# Swaps in a minibinder against Ubc9

The target is the SUMO-conjugating enzyme Ubc9 from Dictyostelium discoideum.

Target sequence: MAGISSARLSEERKNWRRDHPYGFFARPSTNTDGSLNLYVWNCGIPGKTKTNWEGGVYPLIMEFTEDYPSKPPKCRFPKDFFHPNVYPSGTVCLSILNEEADWKPSVTIKTVLLGIQDLLDNPNPKSPAQQLPIHLFLTNKEEYDKKVKAQSKVYPPPQ

Starting binder sequence: MTREEQRRAIQRLLREAERILARFPNDTEKMQFFRQYLELIKRTAERKPDAKVQYAAEVLLEQVRRQ

Folding the sequences together gives this model.
């Protein structure tokens, strides 16, 4: 019998396949036997136009537990992804992903991905997670912008 | 404020942050970040203290205090 988490994730997959924001992708991973793993999603977040993030599609892994949607997913960019609110492990620090802050069970995968997209060009200097990005953001914005632009070229849109 | 006065102001902020951090184990990504950033600010202030580096130290201390 499917549990609460798997039923919710199945519903969100159906909704995403029906309608999702332009340029984003999000799909459950596939087990070696060909079945879907609804608890690990491979996602891509496009950088917003008219920002230094434009031109990149940034890979993100969402990891869910059996406590979803009571507890948020863990969202990870690649290791050492350059952003002030991303830990070196790639873990995203964002209030809507924090059970002790703004996470609510009504928050959807779509809302999370849009929130992370917005975070890219709107870092929160009051919640820093990675030393070099936050230091450059606060003390050398020219070098910060150069590194963001360089990163967008590391993550081109998938073919 | 002179460069030396600013260096000393930054050093006082960093010493307070260090004192608070000593109370916590270094076993989470957050605690590892705090210690790493403290060291980067310290090295930056030794070379080129300014108002932006002082602001970085103030932000660090504020976040450490919320722990």
């Amino acid at each position: 019998m499917a549990g609460i988490s798997s039923a919710r994730l199945s519903e969100e997959r159906k909704n995403w396949r029906r309608d999702h924001p332009y340029g984003f992708f999000a799909r459950p991973s596939t087990n070696t036997d060909g079945s879907l793993n609804l608890y690990v999603w491979n996602c891509g977040i496009p950088g917003k136009t008219k920002t230094n993030w434009e031109g990149g599609v940034y890979p993100l892994i969402m990891e869910f537990t059996e406590d979803y949607p009571s507890k948020p997913p863990k969202c990870r960019f690649p290791k050492d992804f350059f952003h002030p609110n991303v830990y070196p492990s790639g873990t995203v620090c964002l209030s809507i992903l924090n059970e002790e802050a703004d996470w609510k069970p009504s928050v959807t995968i779509k809302t999370v991905l849009l929130g992370i997209q917005d975070l890219l060009d709107n870092p929160n200097p009051k919640s820093p997670a990675q030393q070099l990005p936050i230091h450059l953001f606060l003390t050398n914005k020219e070098e910060y912008d150069k590194k963001v632009k360089a990163q967008s070229k590391v993550y081109p849109p998938p073919q | 404020m002179t460069r030396e006065e600013q260096r000393r102001a930054i050093q006082r902020l960093l010493r307070e942050a260090e004192r608070i951090l000593a109370r916590f184990p270094n076993d989470t990504e957050k605690m590892q970040f705090f210690r790493q950033y403290l060291e980067l600010i310290k090295r930056t202030a030794e070379r080129k203290p300014d108002a932006k580096v002082q602001y970085a130290a103030e932000v660090l201390l504020e976040q450490v205090r919320r722990q």

All structures here, and every gain, loss or tie in binding, are computed rather than measured.

## F33M+Y37F+A56S

Predicted binding strength for the F33M+Y37F+A56S mutant is higher than for the starting sequence. On binder helix 2, Met33 keeps the old ring's contacts with target Pro128, Ala129 and Gln130 but gives up Gln131 and Ile134. Phe37, like the tyrosine, rests against target Gln131, Ile134 and His135.

On helix 3, Ser56 hydrogen-bonds to target His135 and meets Leu138, both of which alanine only grazes. Binder Gln36 also gains a hydrogen bond to target Gln131, and binder Glu29 to the backbone of target Ser89. These bonds may explain the gain, though no swap can be credited alone. This mutant becomes the parent sequence.

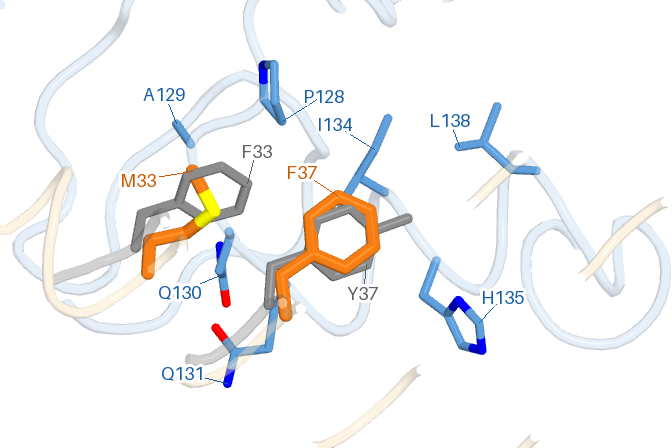
F33M and Y37F beside target Pro128, Gln131, Ile134 and His135, with old side chains gray, new ones orange and target residues blue. Throughout, dashed lines are the polar contacts of just the one model drawn; the text counts only contacts that most of the models share.

## Q36E

With Q36E, predicted binding ranks alongside that of the parent sequence. Either side chain at this helix 2 position touches and hydrogen-bonds to target Gln131. Both can accept a hydrogen bond from an amide, so the charge apparently adds little. The swap is not kept.

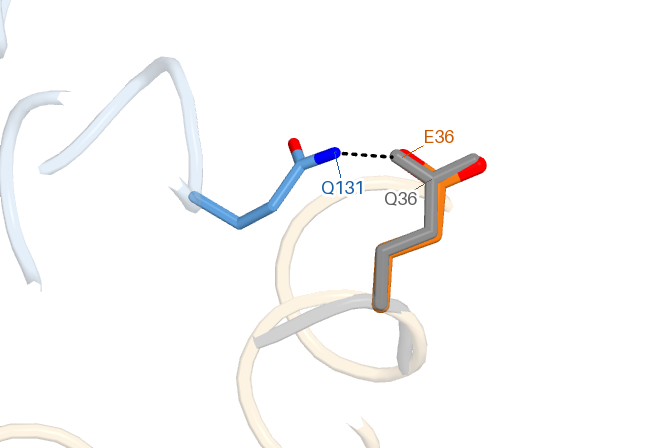
Q36E beside target Gln131.

## F37W+I41T+K42R+A45G

Introduced into the parent sequence, F37W+I41T+K42R+A45G produces a slight gain in predicted binding. All four swaps lie on helix 2. The larger Trp37 keeps target Gln131 and Ile134 and trades His135 for Pro128, whose ring is a natural partner for an aromatic face. Thr41 touches target His135, as isoleucine does, and adds a hydrogen bond to it, while binder Ser56 loses its own.

Positions 42 and 45 make no lasting target contact before or after, so the other two swaps are likelier contributors. All four are carried forward.

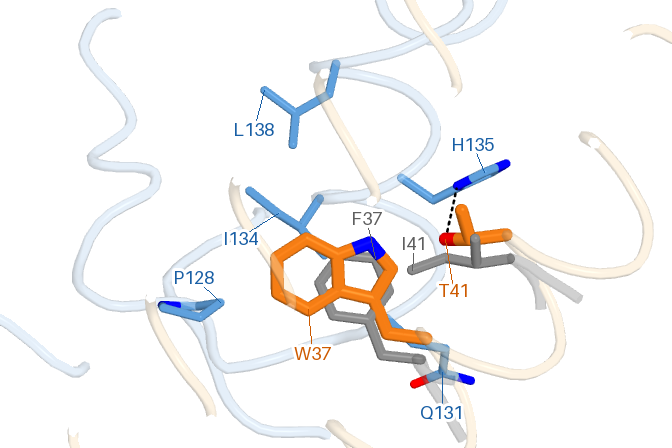
F37W and I41T with target Pro128, Gln131, Ile134, His135 and Leu138.

## E29T+M33K+L40Q+T41Y

E29T+M33K+L40Q+T41Y pushes predicted binding sharply downward, and the mutant cannot be placed reliably on the target. In the parent sequence, these helix 2 residues all engage the target: Glu29 at Tyr87 and Ser89, Met33 along Pro128 to Gln131, Leu40 at Leu132 and His135, and Thr41 at His135. Making two nonpolar contacts charged or polar may be costly, as may shortening Glu29. The swaps are dropped.

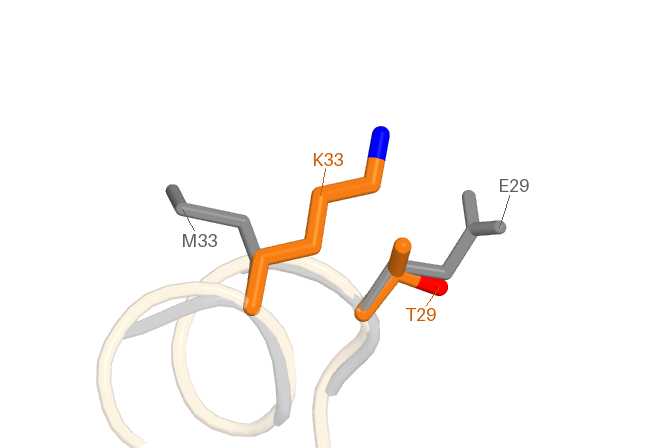
M33K and E29T, with the old binder overlaid on the new pose and no target residue near enough to draw.

## T28S

In the T28S mutant, the binder's modelled hold on the target is essentially unchanged. Neither residue at this loop position makes a stable target contact. Elsewhere, binder Trp37 reaches target Leu138, and binder Thr41 loses its hydrogen bond to target His135. The parent sequence stays.

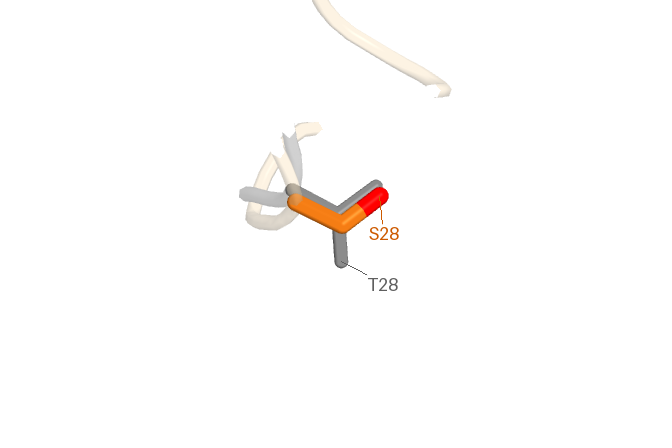
T28S, with no target residue close enough to show.

## M33Q+T41N+T44H+S56F

When introduced into this binder, M33Q+T41N+T44H+S56F severely impairs predicted binding, leaving no trustworthy bound arrangement. It replaces Met33, which lies along target Pro128 to Gln131, and both threonines that hydrogen-bond to target His135. It also puts a bulky ring where the small Ser56 meets target Leu138. Crowding or lost nonpolar contact could be responsible, and none of the swaps is kept.

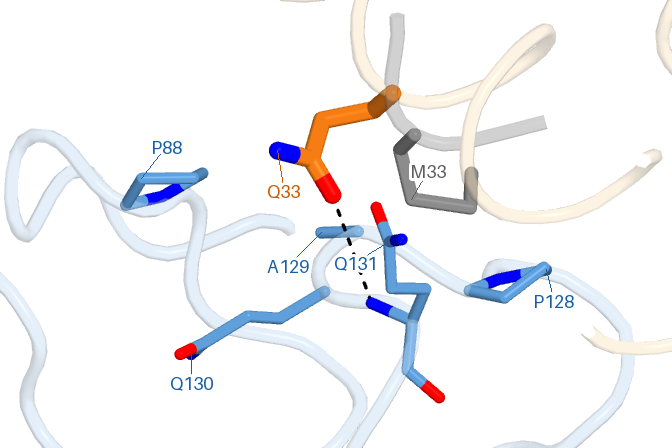
M33Q with target Pro88 and Pro128 to Gln131.

## K30Y+T41S+T44H+V59I

Computed binding strength for K30Y+T41S+T44H+V59I seems level with the parent sequence. On helix 2, Tyr30 leans on target Tyr87, which lysine only brushes. Ser41 nearly lets go of target His135, while His44 preserves threonine's hydrogen bond to it. On helix 3, Ile59 meets target Leu138 as valine does.

Other changes may cancel: binder Ser56, for example, regains its bond to target His135, while binder Gln36 loses its bond to target Gln131. The mutant is not kept, but it suggests that T44H alone does not explain the preceding loss.

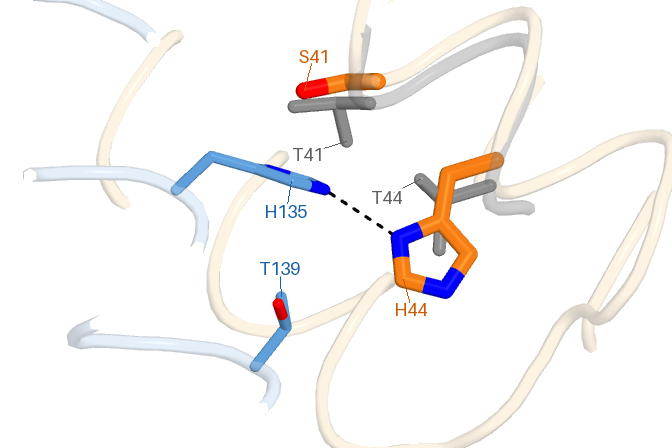
T44H and T41S beside target His135 and Thr139.

## E29L+W37H+S56M

With E29L+W37H+S56M, predicted binding ranks far below that of the parent sequence, and the binder's position becomes uncertain. Leucine cannot reproduce the side-chain hydrogen bonds from Glu29 to target Ser89. Histidine offers less nonpolar surface than Trp37 to target Pro128 and Ile134, and Met56 may be too long beside target Leu138. Any of these could contribute, and all are discarded.

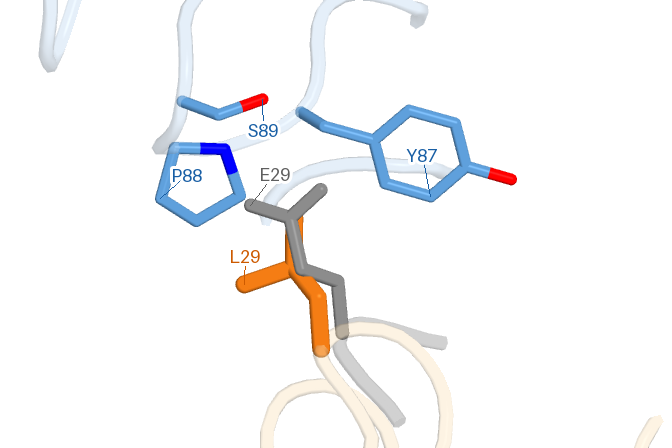
E29L with target Tyr87, Pro88 and Ser89.

## Y55R

Introduced into the parent sequence, Y55R produces no net change in predicted binding. Tyr55 on helix 3 lies against target Leu138, whereas arginine finds no steady partner. That contact appears dispensable, perhaps because binder Ser56 and Val59 also cover this leucine. Tyr55 is retained.

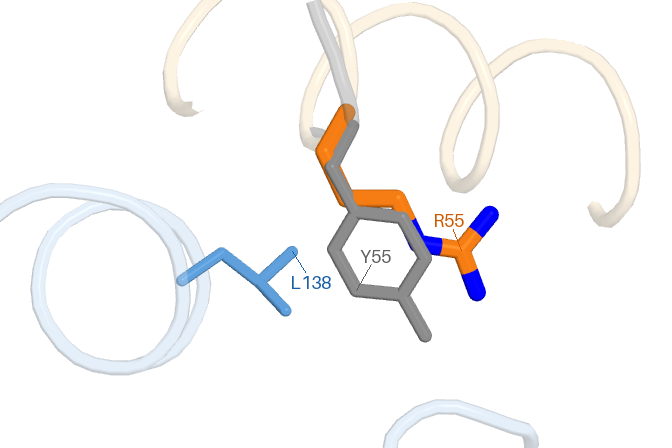
Y55R near target Leu138.

## Q63Y

Q63Y drives predicted binding steeply downward. Gln63 on helix 3 touches target Lys126 and Pro128. Tyrosine keeps both, adds target Pro125, and hydrogen-bonds to the backbone of Pro125 and Lys126.

Binder Met33, Thr41 and Ser56 each lose an interaction, but those losses also occur in neutral mutants, so the contacts do not explain the drop. Gln63 stays.

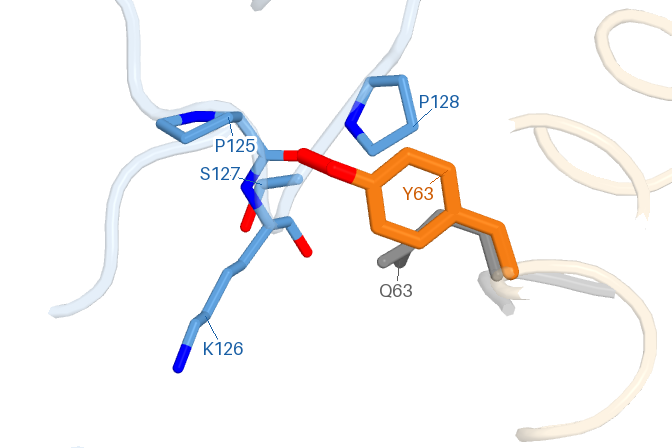
Q63Y beside target Pro125 to Pro128.

## T44E+K52R+R66A

In the T44E+K52R+R66A mutant, the expected hold on the target is about the same. Glu44 still touches target His135 but lacks threonine's hydrogen bond, and a restored bond from binder Ser56 may compensate. On helix 3, Arg52 rests on target Thr139 like lysine, and Ala66 gives up only a glancing contact with target Lys126. The parent sequence is unchanged.

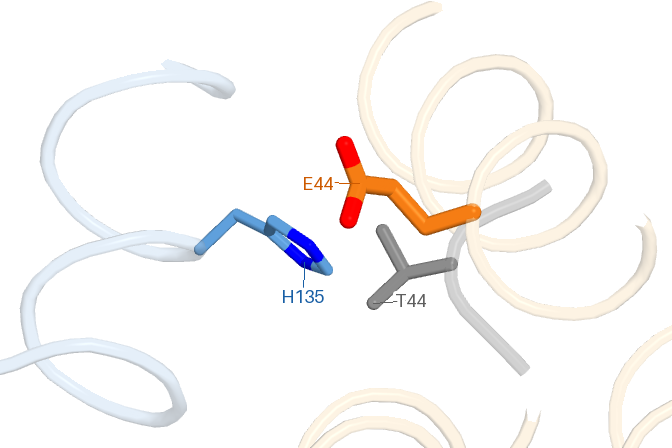
T44E beside target His135.

## E29K+Q36H+T44Q+R66Q

In this binder, E29K+Q36H+T44Q+R66Q greatly impairs predicted binding, and no dependable complex emerges. Three hydrogen-bonding residues are replaced: Glu29 (to target Ser89), Gln36 (to target Gln131) and Thr44 (to target His135). Positions 36, 44 and 66 tolerate other swaps, so suspicion falls on Lys29, which reverses the charge and cannot accept hydrogen bonds. Its effect is not isolated, however. The mutant is dropped.

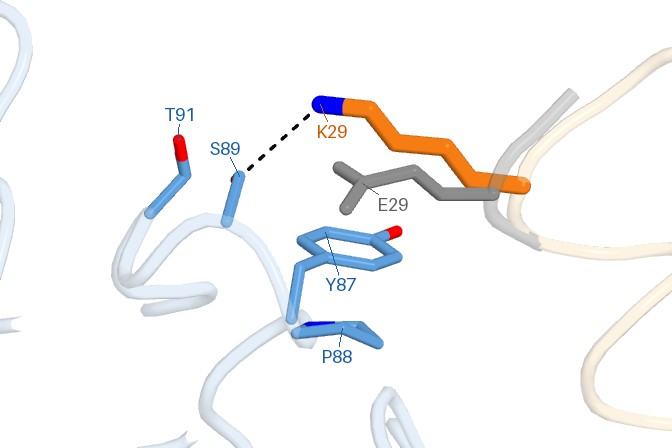
E29K with target Tyr87, Pro88, Ser89 and Thr91.

## K30F+W37L+K52H

Predicted binding strength for K30F+W37L+K52H is far lower than for the parent sequence, with no reliable docking position. Before the swaps, Lys30 grazes target Tyr87, Lys52 touches target Thr139, and Trp37 spans target Pro128, Gln131 and Ile134. Losing that broad ring is a plausible cause, although the other swaps may share the blame. None is carried forward.

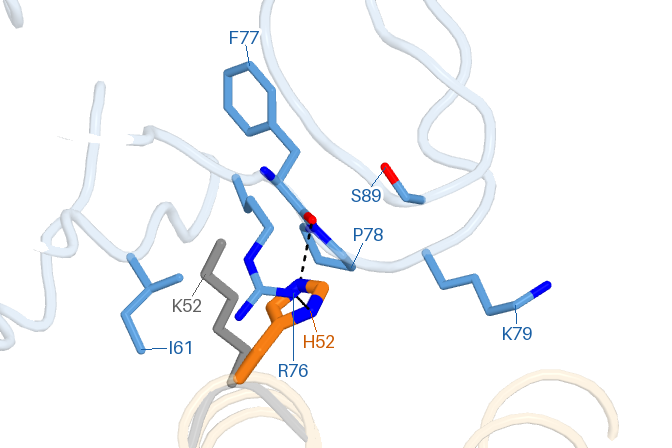
K52H, with the old binder overlaid on the new pose, near target Ile61, Arg76 to Lys79 and Ser89.

## Q6R

With Q6R, predicted binding ranks slightly above that of the parent sequence. Position 6 is on helix 1, and neither residue there has a persistent target contact. Binder Trp37 gains target Leu138, and binder Thr41 loses its bond to target His135. The neutral T28S shows the same shifts, so the contacts leave this gain unexplained. The swap is kept.

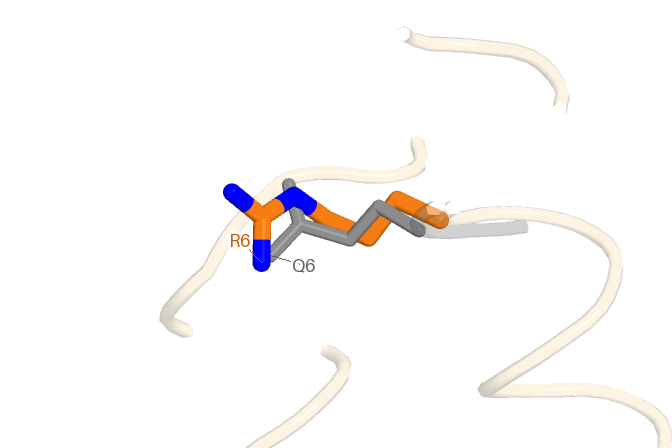
Q6R, with no target residue near enough to draw.

## The resulting design

The best design carries Q6R+F33M+Y37W+I41T+K42R+A45G+A56S. It is predicted to bind far better than the starting sequence, with a confidently modelled interface.

Final binder sequence: MTREERRRAIQRLLREAERILARFPNDTEKMQMFRQWLELTRRTGERKPDAKVQYSAEVLLEQVRRQ

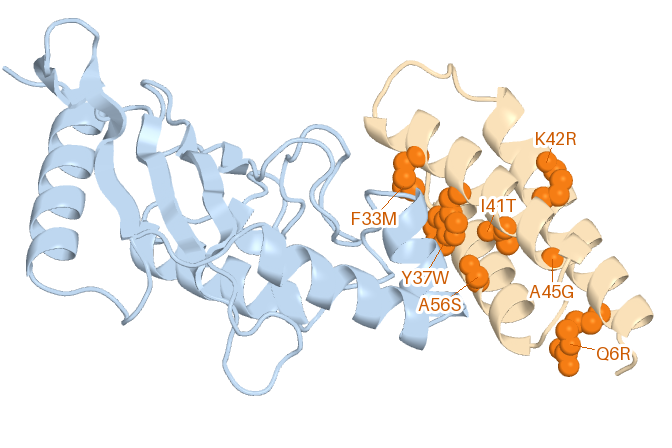
The final complex, with the target pale blue, the binder pale orange and side chains that differ from the start as orange spheres.

## What Ubc9 wants from a binder

The predictions favor an interface built on binder helices 2 and 3. On helix 2, they favor a hydrogen-bond acceptor, Glu29, at target Ser89, a flexible nonpolar Met33 along target Pro128 to Gln131, and a large aromatic, Trp37, against target Pro128, Gln131 and Ile134. Binder Leu40 covers target Leu132 and His135, and either glutamine or glutamate at position 36 suits target Gln131.

Target His135 takes hydrogen bonds from polar residues at binder positions 41, 44 or 56, and the exact partner can vary. On helix 3, the favored design sets compact Ser56 and nonpolar Val59 against target Leu138, and Gln63 against target Lys126 and Pro128.

The clearest swap to avoid is Q63Y, despite its extra contacts. The predictions also disfavor combinations that replace Glu29, make position 33 polar or charged, shrink Trp37 to histidine or leucine, or enlarge Ser56, although none of these changes is tested alone.